# Reshaping a nanobody against an acyl carrier protein

The target is an acyl carrier protein from Rhodospirillales: MLPLQDIRTGVVTALARTTDAPETGVNLSGTLDQLGVDSLAFLRLKLILEKTFGVGLPDDFGDRLATGNDVVACVADALKSPVL

The starting binder is a nanobody of 118 residues: QVQLQESGGGLVQAGGSLRLSCAASGTTSGIVATGWYRQAPGKERELVAGINHLGNTKYADSVKSRFTISRDNAKNTVYLQMNSLKPEDTAVYYCAAHTFLYGGTTYWGQGTQVTVSS

Every structure and outcome here is computed, and none comes from measurement. Residues are numbered sequentially along each chain, not by an antibody scheme.

The starting design touches the target with all three binding loops. In CDR1, S29 lies against target P3 and hydrogen-bonds to target D6. CDR2 meets both ends of the target chain: H53 touches target L2, L79 and P82 and bonds to the L79 backbone, while binder N52, L54 and K58 together cover target K80, P82 and L84.

In CDR3, F100 nestles among target L2, D6, I7, T52 and F53, and binder L101 rests on target D6 and T9. Binder H98 bonds to the target T52 backbone, and the backbone of binder G103 to target R17. Each round tries one swap in the binder, working from the running best.

## Round 1: Y102D

Once Y102D is adopted, the nanobody is predicted to bind more tightly. Neither the tyrosine nor the smaller, acidic aspartate keeps a steady target contact from this CDR3 position, so direct contacts do not explain the gain.

The pose shifts, however. Binder N52 gains hydrogen bonds to the backbone of target L79 and S81, and binder H53 reaches target M1 while giving up its bond to target L79. Binder S29 loses its hold on target P3 and D6. The new seating may be what helps, and Y102D is carried forward.

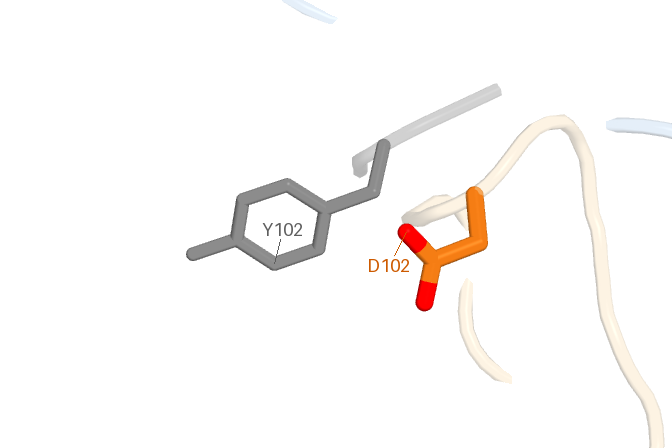
Y102D, with the old side chain gray and the new one orange; target residues, blue in close-ups, are too distant to appear here. Throughout, dashed lines are the polar contacts of just the one model drawn; a bond that most other predictions lack is treated as absent in the text.

## Round 2: G50V

When it comes to G50V, predicted binding gets far worse. This CDR2 glycine has no lasting contact with the target, and with valine the binder cannot be placed reliably. The contacts offer no explanation, and the swap is set aside.

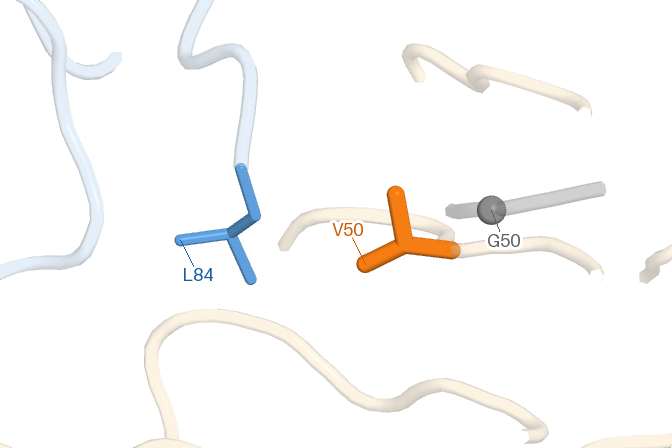
G50V, with target L84.

## Round 3: H53I

Against H53I, the running best is expected to remain by far the better binder. The CDR2 histidine touches target M1, L2 and L79, bonds to the L2 backbone, and pairs backbone to backbone with M1. The variant has no dependable pose. Isoleucine is branched and its side chain cannot hydrogen-bond, so it probably suits this partly polar site poorly.

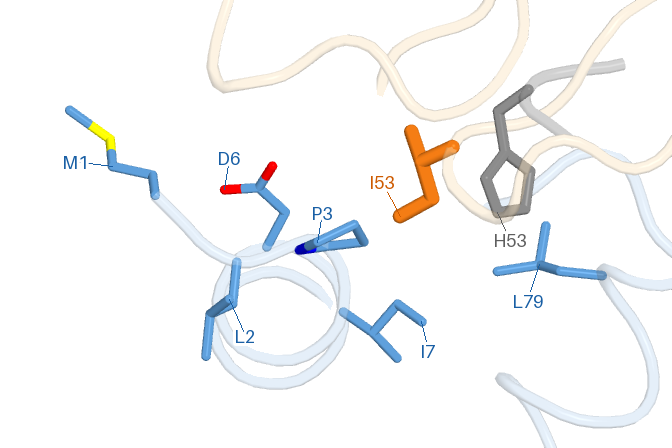
H53I, with target M1, L2 and L79 among the residues shown.

## Round 4: F100Y

Placed in the running best, F100Y appears favorable to predicted binding. In the current pose, the CDR3 phenylalanine lies against target L2, D6, G10, T52 and F53. Tyrosine keeps these contacts, reaches target T9 and adds a hydrogen bond to target D6.

The likely lesson is that a site with nonpolar walls and an acidic edge suits a ring bearing a hydroxyl. F100Y joins Y102D in the running best.

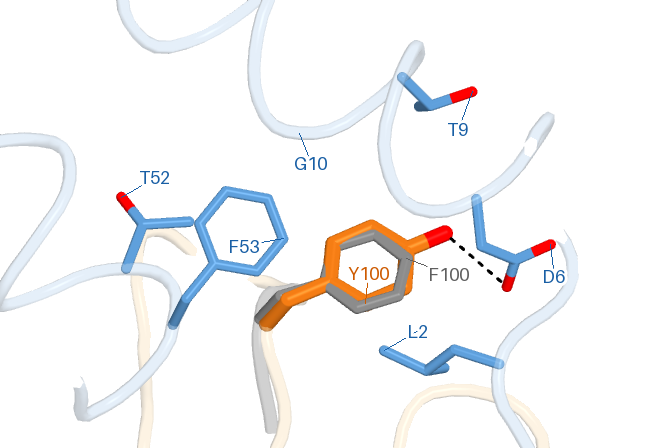
F100Y among target L2, D6, T9, G10, T52 and F53.

## Round 5: S29Y

With S29Y, the binder's modelled hold loosens sharply. Serine in CDR1 now only grazes target L2 and D6, and the much larger tyrosine does no more. Binder N52 gains a bond to the target K80 backbone, so the contacts leave the loss unexplained. Serine stays.

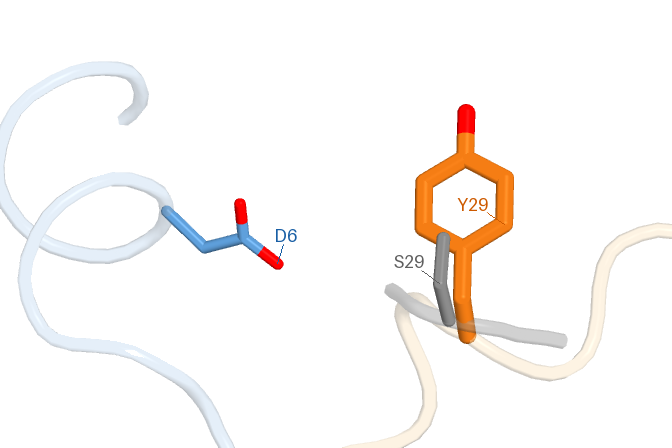
S29Y beside target D6.

## Round 6: N56D

Owing to N56D, the complex is predicted to weaken greatly. The CDR2 asparagine bonds to the target K80 backbone and rests against target P82, whereas aspartate only brushes K80. An amide can donate a hydrogen bond to a backbone carbonyl and a carboxylate cannot, which plausibly matters here.

Elsewhere, binder Y37 gains a bond to the target L84 backbone, and binder N52 switches a bond from target S81 to K80. Binder H53 loses target L79, and binder L54 loses target M1. Asparagine stays.

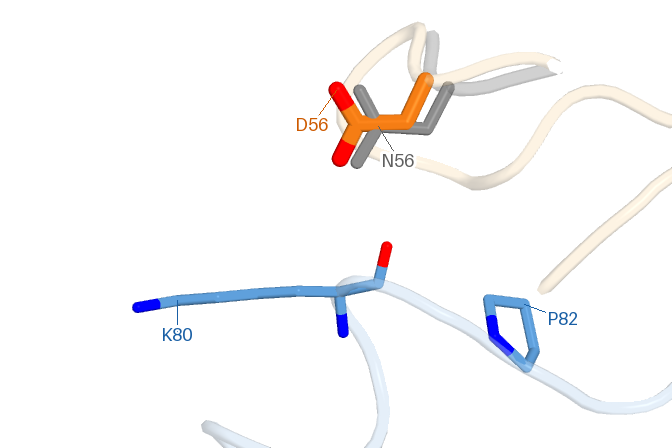
N56D, with target K80 and P82.

## Round 7: L54F

With L54F in place, the nanobody is predicted to bind far more loosely. Leucine in CDR2 spans target M1 and K80, but the phenylalanine variant finds no convincing placement. A larger, rigid ring may fit poorly where the target's two ends meet, so leucine is kept.

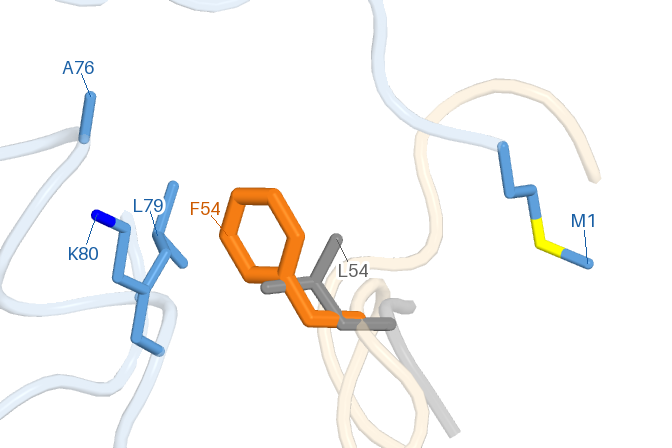
L54F near target M1, A76, L79 and K80.

## Round 8: G30L

As for G30L, computed binding gets much worse. This CDR1 glycine only skims target L2, and with leucine the pose becomes uncertain. The loop may need glycine's small size or backbone freedom. The running best stands.

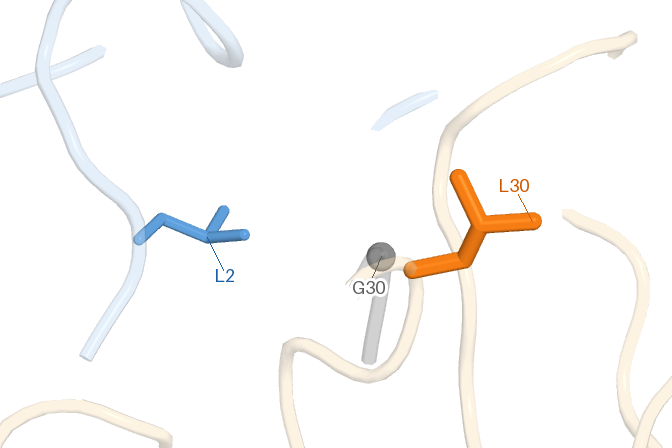
G30L laid onto the earlier design's pose, with target L2.

## Round 9: G50V

If G50V goes ahead now, the running best is predicted to be outperformed. Where glycine makes no steady contact, valine lies against target P82 and L84, nonpolar partners that suit its methyl groups. Binder Y37, in the framework, gains a bond to the target L84 backbone, while binder L47 loses contact with that leucine. Binder N52 trades its bond to the target S81 backbone for one to K80.

The same swap fares badly in round 2, and the only sequence difference is F100Y. Perhaps a better anchored CDR3 lets valine settle against the target's tail. A swap's value can depend on its background, and this time G50V is carried forward.

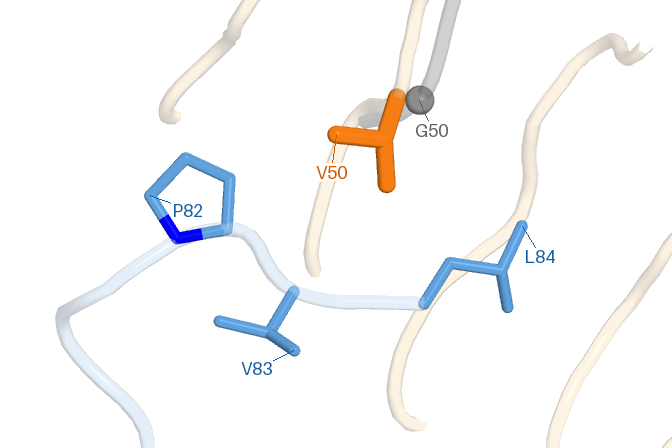
G50V, with target P82, V83 and L84.

## Round 10: Y100K

In the running best, Y100K seems strongly unfavorable to predicted binding. Tyrosine contacts target L2, D6, G10, T52 and F53 and bonds to D6, while the lysine variant has no trustworthy pose. Lysine could in principle pair with that aspartate, but its flexible chain probably cannot replace the ring's broad surface.

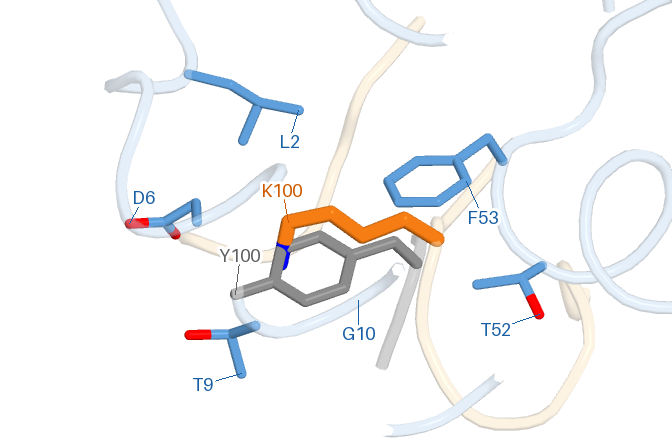
Y100K laid onto the earlier pose, with target L2, D6, T9, G10, T52 and F53.

## Round 11: Y100R

With Y100R, the predicted hold also loosens severely. Arginine offers a flat, hydrogen-bonding tip in place of the ring at target D6 and F53, yet the binder cannot be reliably positioned. Together with lysine, this suggests that positive charge is no substitute for aromatic packing here. Tyrosine stays.

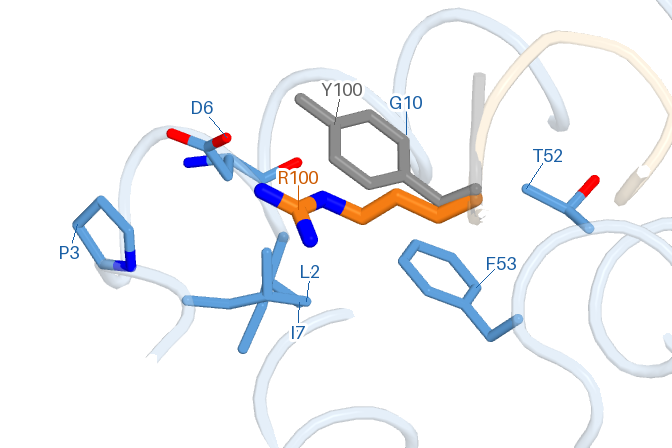
Y100R laid onto the earlier pose, with target residues including L2, D6, T52 and F53.

## Round 12: H53G

Owing to H53G, the modelled complex weakens drastically. Glycine removes the side chain that touches target M1, L2 and L79 and bonds to the L2 backbone, and no clear pose remains. The histidine appears to be an anchor, and it is kept.

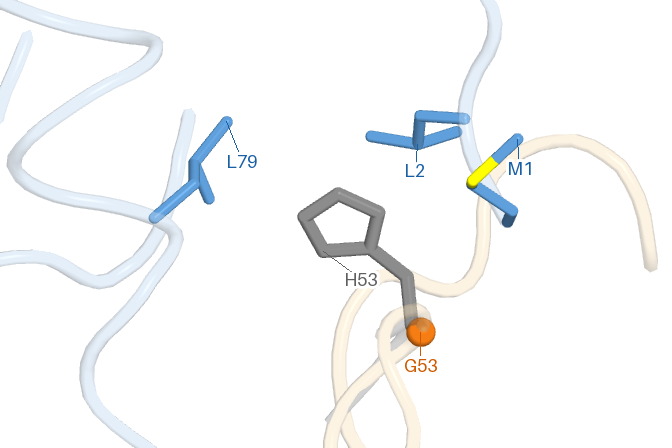
H53G laid onto the earlier pose, with target M1, L2 and L79.

## Round 13: S29W

Once S29W is made, the nanobody is expected to bind much more loosely. Serine's contact with target L2 and D6 is marginal, and tryptophan leaves the placement unresolved. As tyrosine also fares poorly, this part of CDR1 may not tolerate large rings. Serine remains.

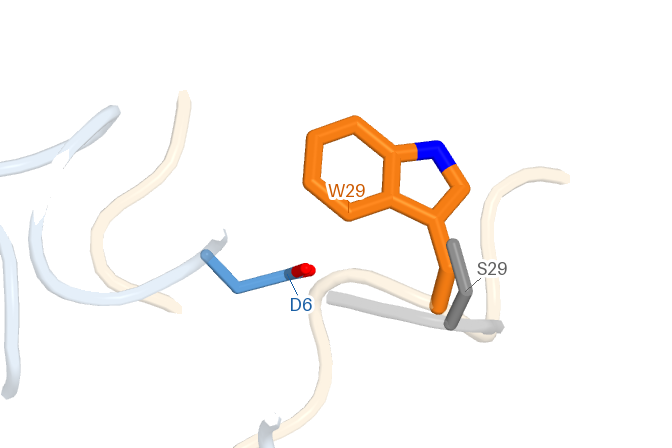
S29W laid onto the earlier pose, beside target D6.

## Round 14: H53F

When it comes to H53F, predicted binding gets far worse. Phenylalanine keeps a ring at the position facing target M1, L2 and L79, but yields no dependable pose. Like isoleucine and glycine, it lacks histidine's ring nitrogens, which suggests that the site needs hydrogen bonding as well as shape. Histidine stays.

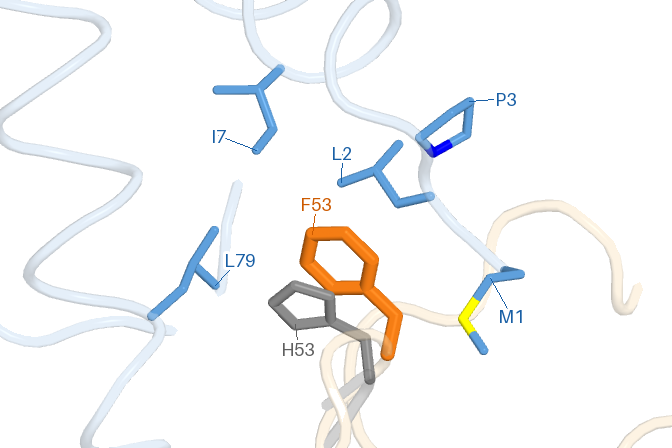
H53F, with target M1, L2, P3, I7 and L79.

## Round 15: G104L

Set against G104L, the running best is predicted to be much the better binder. This CDR3 glycine bonds through its backbone to target K51, and the leucine variant cannot be placed with any certainty. A side chain may crowd the target helix or bend the loop away, so glycine is kept.

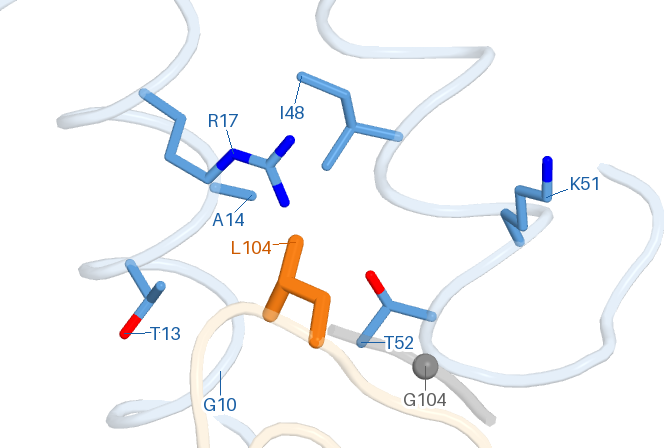
G104L, with target residues including T13, R17, I48, K51 and T52.

## Round 16: N56E

It seems that N56E is highly unfavorable to computed binding. Asparagine bonds to the target K80 backbone and touches target P82, while glutamate leaves the pose in doubt. Both acidic replacements lack the amide donor, a likely shared cause, and the nearby target lysine rescues neither. Asparagine remains.

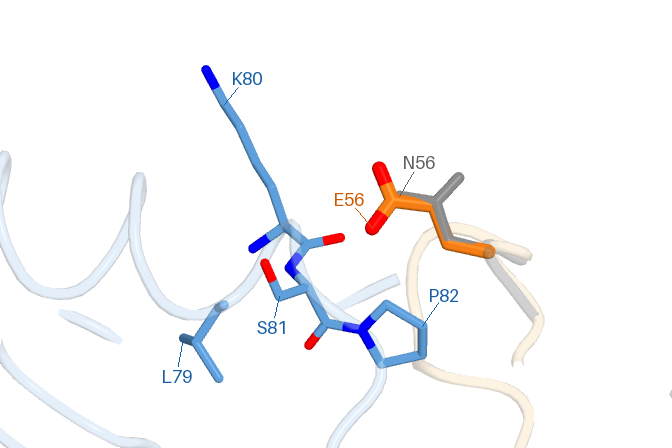
N56E laid onto the earlier pose, with target L79, K80, S81 and P82.

## Round 17: G104Q

With G104Q, the binder's predicted hold loosens greatly. Glycine's backbone bond to target K51 gives way to an unresolved pose. Polar glutamine and nonpolar leucine both do badly, which points to size or backbone geometry more than polarity. Glycine stays.

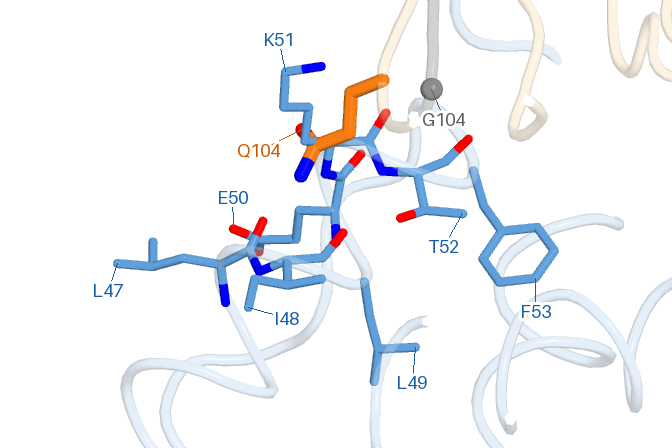
G104Q beside target L47 through F53.

## The final design: G50V, F100Y and Y102D

The best design overall is the one from round 9: QVQLQESGGGLVQAGGSLRLSCAASGTTSGIVATGWYRQAPGKERELVAVINHLGNTKYADSVKSRFTISRDNAKNTVYLQMNSLKPEDTAVYYCAAHTYLDGGTTYWGQGTQVTVSS

It is predicted to bind far better than the starting design, and its interface is modelled with confidence.

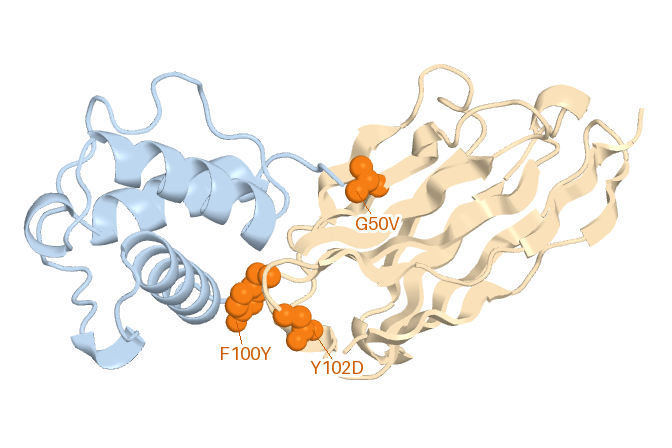
The final complex, with the target pale blue, the binder pale orange and the side chains that differ from the start as orange spheres.

## What this target wants from a binder

In CDR3, the predictions favor an aromatic ring at position 100, with tyrosine the best tried, lying against target L2, G10, T52 and F53 and bonding to target D6. Binder H98 bonds to the backbone of target K51, T52 and G54, while binder G103 and G104 use their own backbones to hold target K51. Aspartate is preferred to tyrosine at binder position 102, apparently for indirect reasons.

In CDR2, they favor histidine at 53 and leucine at 54 where the target's ends meet, with asparagines at 52 and 56 bonding to the backbone around target L79 and K80. Valine at binder position 50 suits target P82 and L84, though it helps only with binder Y100 present.

The predictions disfavor, in the binder, positive charge at 100, acids at 56, large rings at 29 and 54, bulk in place of G30 or G104, and every tested replacement for H53.